# Substitutions in a minibinder for a Cryptosporidium flavodoxin-like domain

The target is the flavodoxin-like domain of pyruvate dehydrogenase [NADP(+)] from Cryptosporidium parvum. Its binding site combines an acidic loop with a helix bearing both nonpolar and charged side chains.

Target sequence: MHVLYGTETGNSEEVAQYIQSQLVSRGYSSSSLNLDDLDIDEFLNPDKFSTVIIVTSTSGQGEFPGSSGILYEALLKKHLENQDDKFCSFMRFGIFGLGDSNYVFFNEAAKKWDKLLLDCGAVRIGAVGMGDDQSEEKYETELIEWLPDYL

The binder has 80 residues and meets the site with two helices.

Starting sequence: GEAERKAGLRAILATLRPISDALLAANKSYIDLIREVEANNPPDNPKAIARLDYLKAEKAEVKRKIKVVLMMEIAVLRQL

Structure prediction before any mutation:
Amino acid sequence: MHVLYGTETGNSEEVAQYIQSQLVSRGYSSSSLNLDDLDIDEFLNPDKFSTVIIVTSTSGQGEFPGSSGILYEALLKKHLENQDDKFCSFMRFGIFGLGDSNYVFFNEAAKKWDKLLLDCGAVRIGAVGMGDDQSEEKYETELIEWLPDYL
Amino acid sequence: GEAERKAGLRAILATLRPISDALLAANKSYIDLIREVEANNPPDNPKAIARLDYLKAEKAEVKRKIKVVLMMEIAVLRQL
């Protein structure tokens, strides 16, 4: 199971590495990869990414962090070109968002990834994790509750 | 009419597609080059660090252009 992250300041990478370490400590094979370092053909390779976790923050303007939106937009374009093609049907996924409920666009990047992957035929594991910087332990509050469904 | 409107939108997509295809191919080439440098060098090699900085800067420029073109294609596709 690969943990794919989209990050602006490194927080999503740290969360992805934490998740990856928890999987490895329980005997799973897992790696942590930046969404910026994947092209669409690689992401859609069922031998590589049949089960993934996406960890992403959202900018204050509701945009994808860094340039991780490139893969999202390439996938969205492919979906819009033929909406009946369920080209992610091989994929199972989980999503954890690093958000801040002080912003109108709370976890918007995570919500967009969730909707797109479902529209393309993928199957979500558990619920979308909605990390909130306003929580008592910031996003760690939600992470602790969300993560067990994947271990 | 509607047929003429859609034909115009499809003509726009036909103009944009070669551009986005070329930019995505360039992005893939930078991904592969960065991986090759990382695989063939210790992480503290100053020449490798300088090479990676250069490649990552070039990739970032390509990605800015990709974002613009993909957003245009998506906007057109949503109207079809």

On the target, the acidic loop runs from Asp36 to Asp39, with Glu42 nearby, and Ser67 precedes the helical stretch from Ile70 to Glu81. All structures and effects on binding described here come from computed models of the complex and are not measurements. Each step alters the parent sequence, the best design so far, which is replaced only when a variant comes out ahead.

## The acidic loop and the target helix

Q: Binder Arg35 hydrogen bonds to the backbone of target Asp37 and forms a salt bridge with target Glu42. What does Arg35Tyr do?

A: It is expected to hurt greatly, and the binder can no longer be placed reliably. Tyrosine lacks arginine's positive charge, which probably anchors the first helix to this acidic patch.

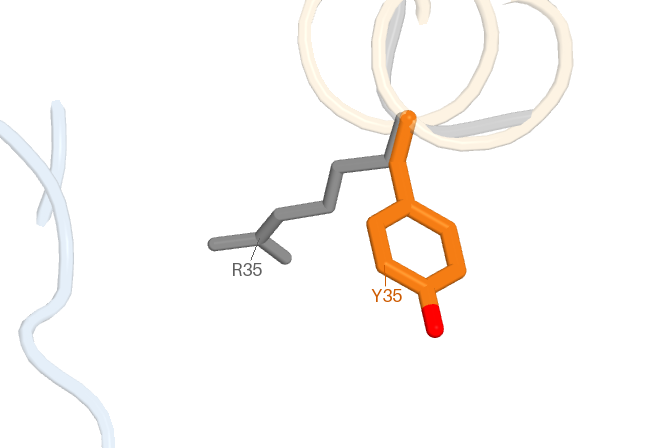
Arg35Tyr, with the old binder laid onto the new pose, the old side chain gray and the new one orange; target residues, blue in close-ups, are too distant to appear. The close-ups each come from a single predicted structure, whose polar contacts are dashed; the text goes by what most predictions agree on, which may be fewer bonds.

Q: Binder Leu77 rests against target Lys77, Leu80 and Glu81. How does Leu77Glu fare?

A: It comes out far behind in the prediction, with no dependable binding arrangement. Although glutamate might pair with target Lys77, it likely sacrifices nonpolar packing and is repelled by target Glu81.

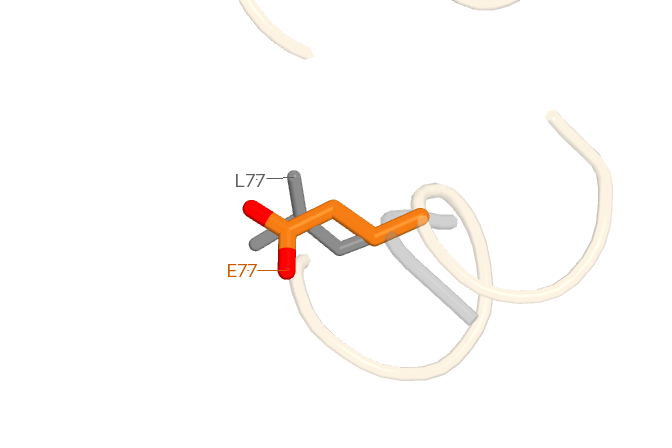
Leu77Glu, with the old binder overlaid on the new pose and no target residue near enough to draw.

Q: Binder Lys59 bonds to the backbone of target Asp36 and pairs with Asp37, while binder Leu70 lies against target Glu73 and Ala74. What follows from Lys59His + Leu70Tyr?

A: The pair is expected to hurt. His59 holds no steady contact, though Tyr70 keeps leucine's partners and adds target Ile70. Elsewhere, binder Ser20 loses its hydrogen bond to target Lys77, binder Lys28 its packing against Asp39, and binder Lys63 its salt bridge to Asp36. A looser hold on the loop is a plausible cause, but neither substitution is isolated.

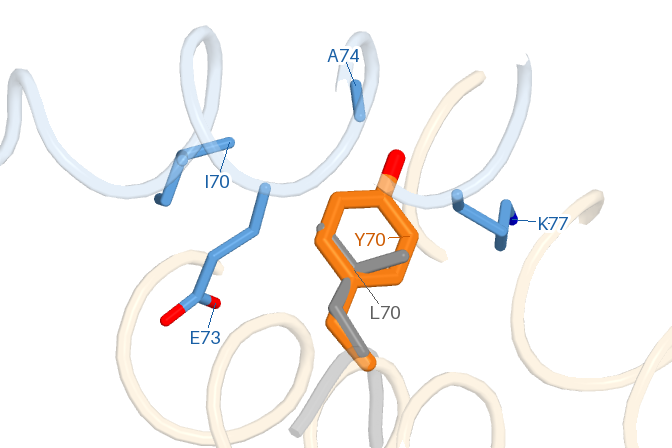
Leu70Tyr beside target Ile70, Glu73, Ala74 and Lys77.

Q: The next step is Lys28Asn + Leu70Phe + Ile74Leu. Binder Lys28 pairs with target Asp39, Leu70 meets target Glu73 and Ala74, and Ile74 sits among target Glu73, Leu76, Lys77 and Leu80. What is the result?

A: The variant falls far behind in the prediction, and its placement is uncertain. Losing a salt bridge while reshaping two packed side chains may be more than the interface tolerates.

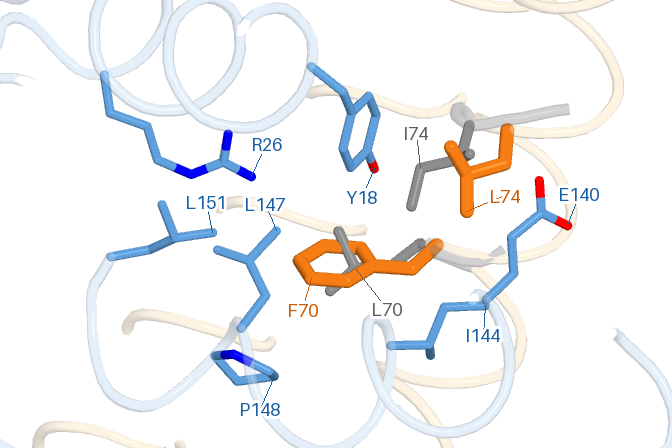
Leu70Phe and Ile74Leu, with the old binder overlaid on the new pose, near target residues including Tyr18, Arg26, Ile144 and Leu147.

Q: Binder Asp21 grazes target Lys77, Ile31 leans on target Asp37, and Arg35 engages target Asp37 and Glu42. What about Asp21Trp + Ile31Ser + Arg35Tyr?

A: This is expected to hurt badly, and no trustworthy complex emerges. Arg35Tyr alone does similar damage, so little can be inferred about its companions.

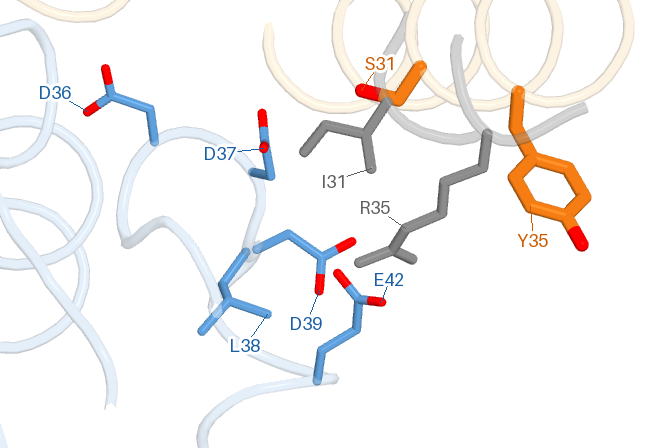
Ile31Ser and Arg35Tyr with target Asp36 through Asp39 and Glu42.

## Around target Ile70 and Glu73

Q: Binder Met71 packs against target Glu73. How does Met71Tyr compare with the parent sequence?

A: It comes out far ahead in the prediction and becomes the parent sequence. Tyr71 only brushes target Glu73, while binder Lys67 now reaches target Ile70. The ring may help seat the second helix, but the contacts do not explain so large a gain.

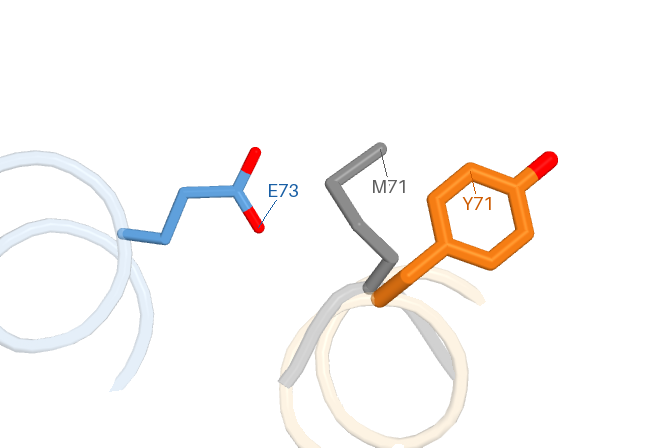
Met71Tyr next to target Glu73.

Q: Binder Arg35 holds target Asp37 and Glu42, the binder's own Glu73 forms a salt bridge with target Lys77, and binder Ile74 contacts target Glu73, Leu76 and Lys77. What does Arg35Lys + Glu73Ala + Ile74Met do?

A: It is expected to hurt severely, leaving the binding mode unresolved. Lysine keeps the charge but may not reproduce arginine's hydrogen bonding, and alanine cannot form a salt bridge. Any of the three substitutions could contribute.

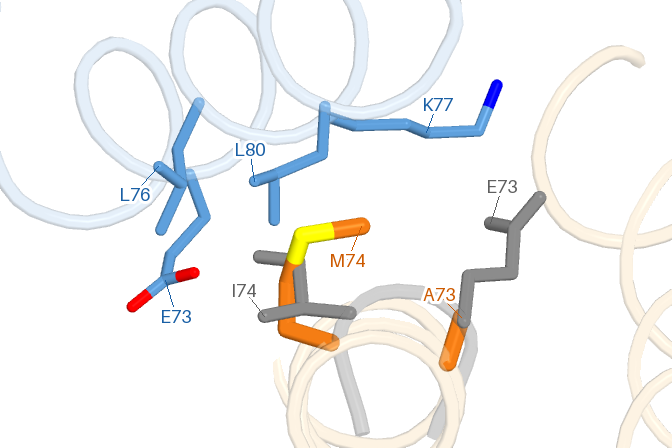
Binder substitutions Ile74Met and Glu73Ala facing target Glu73, Leu76, Lys77 and Leu80.

Q: Binder Leu24 skims target Ile70, Ser29 has no regular partner, and Arg78 just reaches target Leu76 and Leu80. Where does Leu24Phe + Ser29Lys + Arg78Glu land?

A: It is about level in the prediction, so the parent sequence stays. Phe24 settles against target Ile70 and Ala74, Lys29 stays free, and Glu78 grazes target Leu80. Binder Ile31 and Leu70 gain packing while binder Lys63 and Lys67 lose contacts, so the changes may cancel.

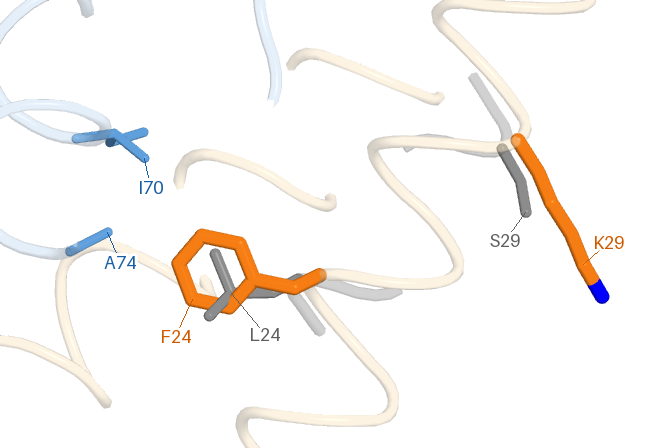
Leu24Phe and Ser29Lys with target Ile70 and Ala74.

Q: Binder Lys63 pairs with target Asp36 and hydrogen bonds to target Ser67. Both it and binder Lys67 lie against target Ile70. What is the effect of Lys63Gln + Lys67His?

A: Together they are expected to help, and both join Tyr71 in the parent sequence. Gln63 gives up the salt bridge but retains the Ser67 bond and Ile70 packing, while His67 hydrogen bonds to target Glu73. Well-placed polar groups may matter more here than positive charge, though the credit cannot be divided.

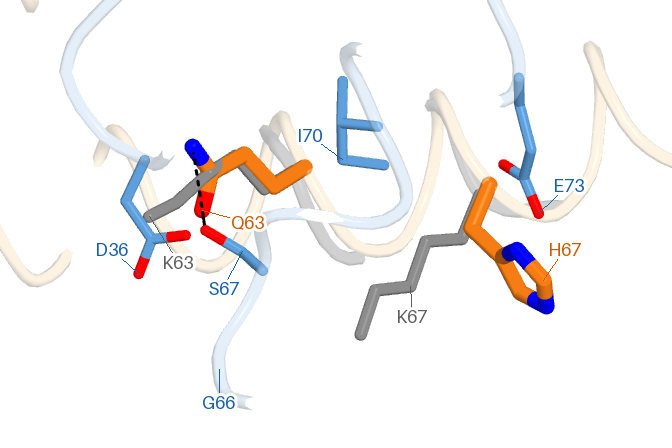
Lys63Gln and Lys67His among target Asp36, Gly66, Ser67, Ile70 and Glu73.

Q: Binder Leu24 makes only glancing contact with target Ile70. What happens with Leu24Ala?

A: The prediction hardly moves, and the substitution is not kept. Ala24 has no lasting contact. The parent's salt bridge from binder Arg17 to target Glu81 also disappears, as does packing between binder Ile31 and target Leu38, suggesting that these contacts are dispensable.

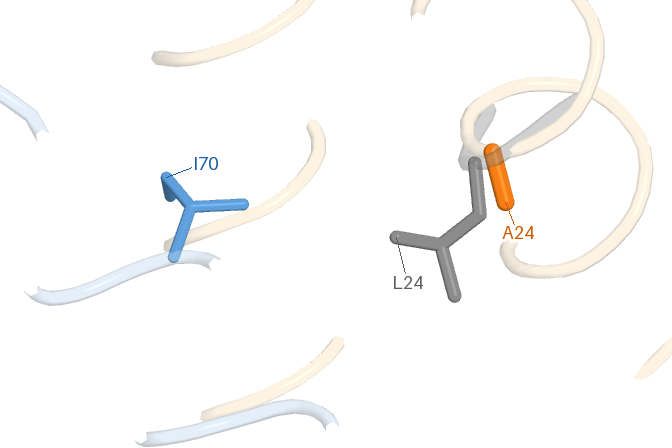
Leu24Ala near target Ile70.

Q: Binder Ile31 now covers target Asp37, Leu38 and Asp39, while Gln63 and His67 hydrogen bond to target Ser67 and Glu73, respectively. How does Ile31Gln + Gln63Tyr + His67Lys perform?

A: It comes out far behind in the prediction, without a credible docked structure. Lysine at binder position 67 was compatible with earlier parents, so suspicion falls more on the polarity at 31 or the bulk at 63.

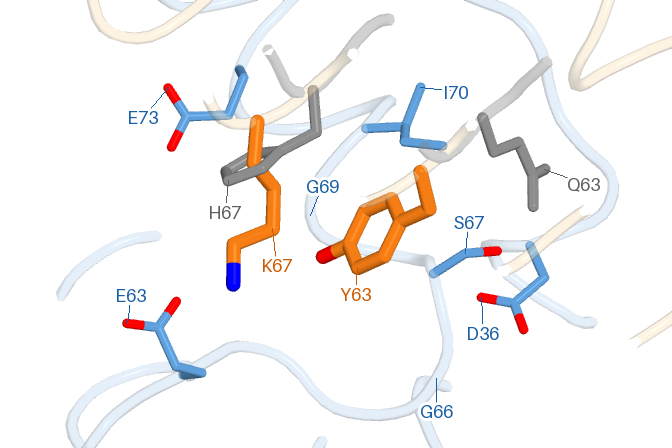
Gln63Tyr and His67Lys with target residues including Asp36, Ser67, Ile70 and Glu73.

Q: Gln63Leu + His67Ala + Ile74Thr replaces the same two hydrogen-bonding residues, along with the isoleucine lying against target Glu73, Leu76 and Lys77. What is the outcome?

A: The step is expected to hurt a great deal. Leu63 still meets target Ile70 but cannot bond to Ser67, and Ala67 merely brushes Ile70. Thr74 keeps isoleucine's partners, reaches target Leu80 and hydrogen bonds to target Glu73. Those additions apparently cannot offset the lost polar contacts and smaller nonpolar surface at position 74.

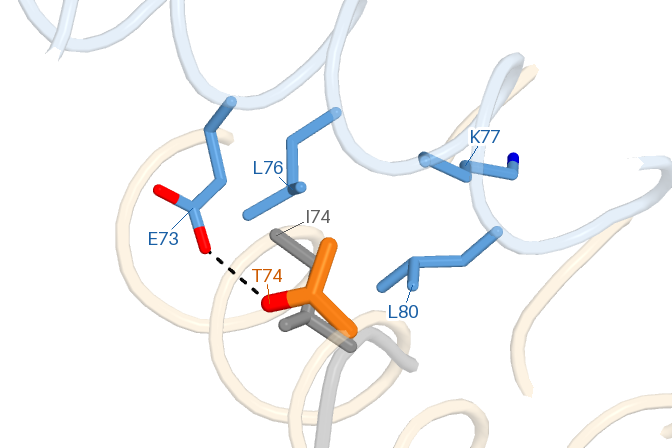
Ile74Thr amid target Glu73, Leu76, Lys77 and Leu80.

## The binder's first helix and its neighbours

Q: Binder Glu2, near the amino terminus, has no consistent contact with the target. What does Glu2Asp change?

A: It is expected to make little difference, and the parent sequence stands. Asp2 likewise finds no partner, as seems reasonable for a charge-preserving swap outside the interface.

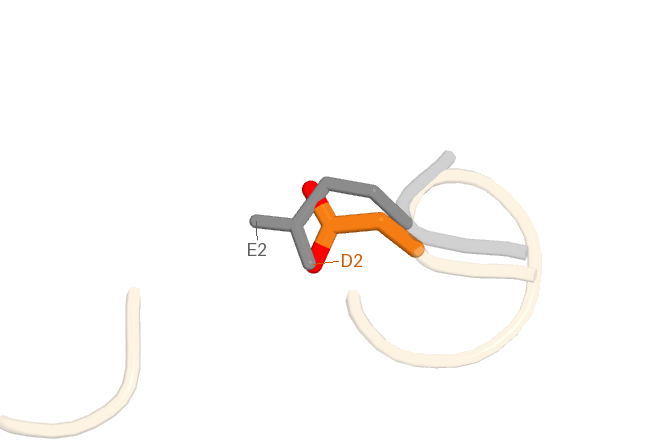
Glu2Asp, with no target residue close enough to show.

Q: Binder Ile31 lies across target Asp37, Leu38 and Asp39. How does Ile31Arg fare?

A: It comes out behind in the prediction. Arg31 bonds to the backbone of target Asp37 and forms salt bridges with Asp39 and Glu42, and binder His67 gains packing. However, binder Lys59 loses its hold on target Asp36 and Asp37, and binder Leu70 leaves target Ala74. The new charge pairs seem to come at the expense of an existing fit.

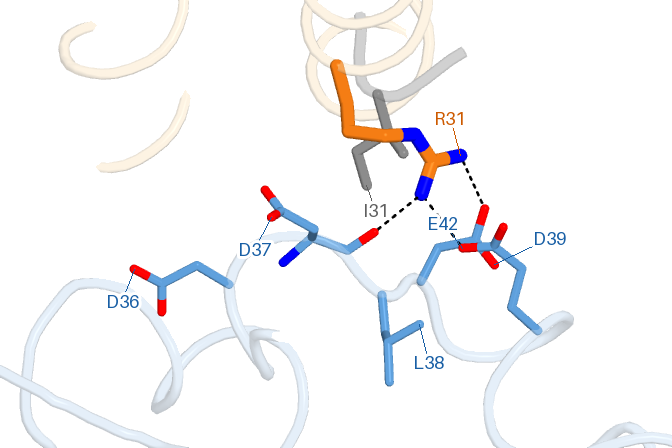
Ile31Arg beside target Asp36, Asp37, Leu38, Asp39 and Glu42.

Q: Binder Leu24 grazes target Ile70, Ala26 has no steady partner, and Gln63 engages target Ser67 and Ile70. What comes of Leu24Ala + Ala26Glu + Gln63Leu?

A: The combination is expected to hurt. Ala24 and Glu26 make no stable contacts, and Leu63 keeps the Ile70 packing without the Ser67 bond. Binder Arg17, Ser20 and Lys28 also lose contacts. Since Leu24Ala alone is neutral and position 26 lies off the interface, Gln63Leu is the likeliest cause, though it is not tested alone.

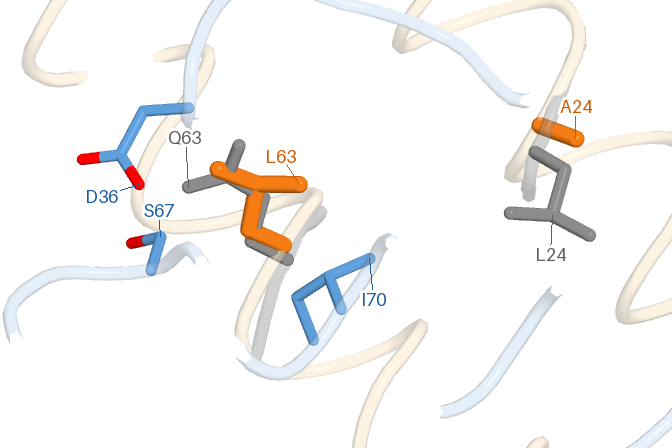
Gln63Leu and Leu24Ala with target Asp36, Ser67 and Ile70.

## The face along the target helix

Q: Binder Leu70 spans target Glu73, Ala74 and Lys77. What does Leu70Thr do?

A: The prediction puts it behind the parent sequence. Thr70 still touches target Glu73 and Lys77 but loses Ala74, although binder Ile74 gains target Leu80. The shorter, more polar threonine probably fills the space over the small alanine less well.

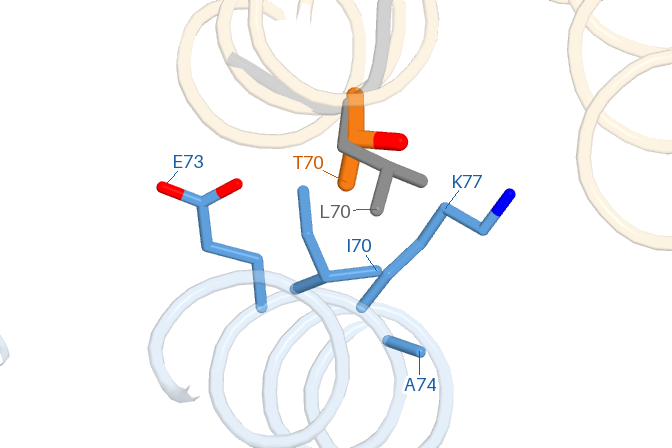
Leu70Thr opposite target Ile70, Glu73, Ala74 and Lys77.

Q: Binder Arg17 pairs with target Glu81, Arg35 holds target Asp37 and Glu42, and Leu77 rests on target Lys77, Leu80 and Glu81. What about Arg17His + Arg35Tyr + Leu77Lys?

A: It is expected to hurt heavily, and the binder's position becomes unreliable. Arg35Tyr could account for this by itself, and placing a lysine beside target Lys77 may add repulsion.

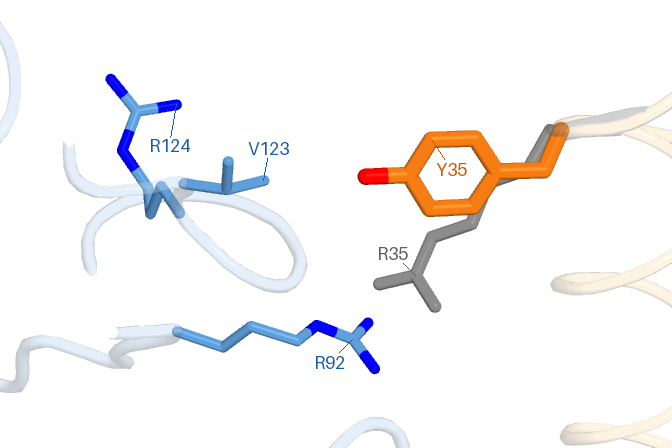
Arg35Tyr, with the old binder overlaid on the new pose, near target Arg92, Val123 and Arg124.

Q: Binder His67 hydrogen bonds to target Glu73, and Ile74 fits against target Glu73, Leu76 and Lys77. Where does His67Phe + Ile74Gln land?

A: It trails far behind in the prediction, with no convincing arrangement on the target. Phenylalanine cannot make histidine's hydrogen bond, and glutamine brings an amide into a packed position, so either may be responsible.

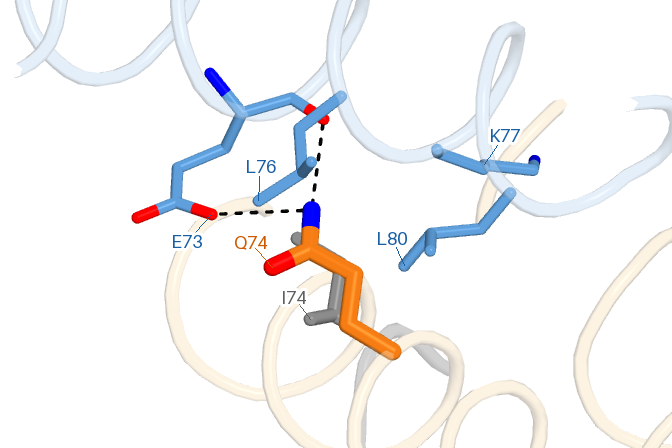
Ile74Gln with target Glu73, Leu76, Lys77 and Leu80.

Q: Binder Ala26 and Ala57 have no regular target partners, while Ile66 presses against target Ile70. What is the effect of Ala26Glu + Ala57Ser + Ile66Leu?

A: It comes out slightly ahead in the prediction, and all three are carried forward. Glu26 and Ser57 remain without steady contacts, and Leu66 meets the same target Ile70. The contacts offer no clear reason for this small gain.

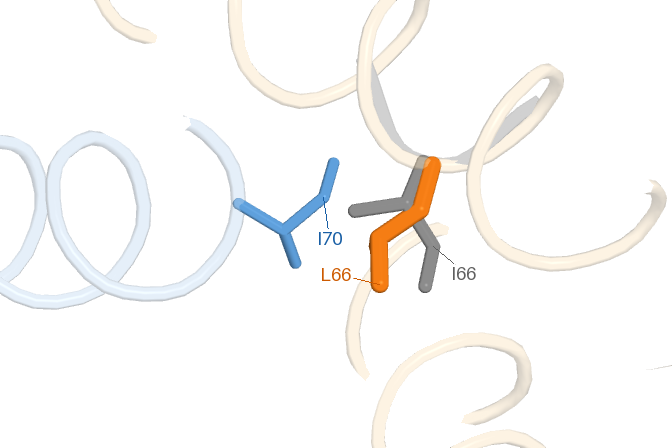
Ile66Leu against target Ile70.

## The whole interface

The best design overall carries Ala26Glu + Ala57Ser + Lys63Gln + Ile66Leu + Lys67His + Met71Tyr. It comes out far ahead of the start in the prediction, with a confidently modelled interface.

Final sequence: GEAERKAGLRAILATLRPISDALLAENKSYIDLIREVEANNPPDNPKAIARLDYLKSEKAEVQRKLHVVLYMEIAVLRQL

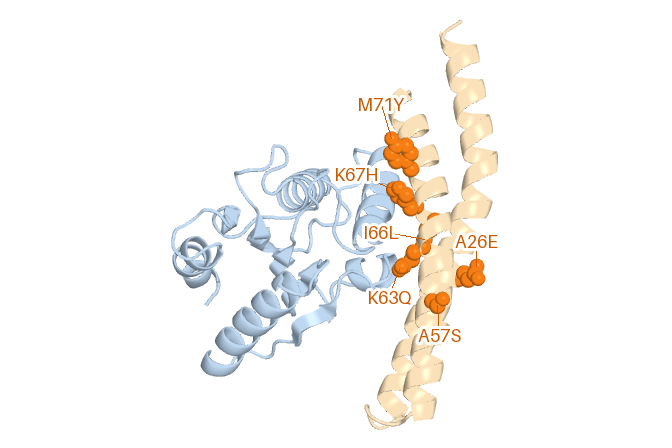
The final complex, with the target pale blue, the binder pale orange and side chains that differ from the start as orange spheres.

At the target's acidic loop, the predictions favor positive side chains at binder positions 35 and 59, arginine and lysine respectively, with nonpolar Ile31 lying across the loop. In the middle of the site, they favor binder Gln63 and His67 together, hydrogen bonding to target Ser67 and Glu73. Tyrosine is strongly preferred to methionine at binder position 71, despite little direct contact.

Along the target helix, the predictions favor an aliphatic strip of binder Leu66, Leu70, Ile74 and Leu77. It packs against both nonpolar residues and charged ones, whose side chains offer carbon stems, while binder Ser20 and Glu73 give target Lys77 polar partners. Binder positions 2 and 24 appear tolerant of the substitutions tried.

The clearest things to avoid, each expected to hurt on its own, are tyrosine at binder position 35, glutamate at 77, arginine at 31 and threonine at 70. Replacing Ile74, or putting leucine or tyrosine at 63, is also disfavored, though that evidence comes only from combined substitutions. Even beside so acidic a loop, the predictions favor preserving the established fit over adding salt bridges that disturb it.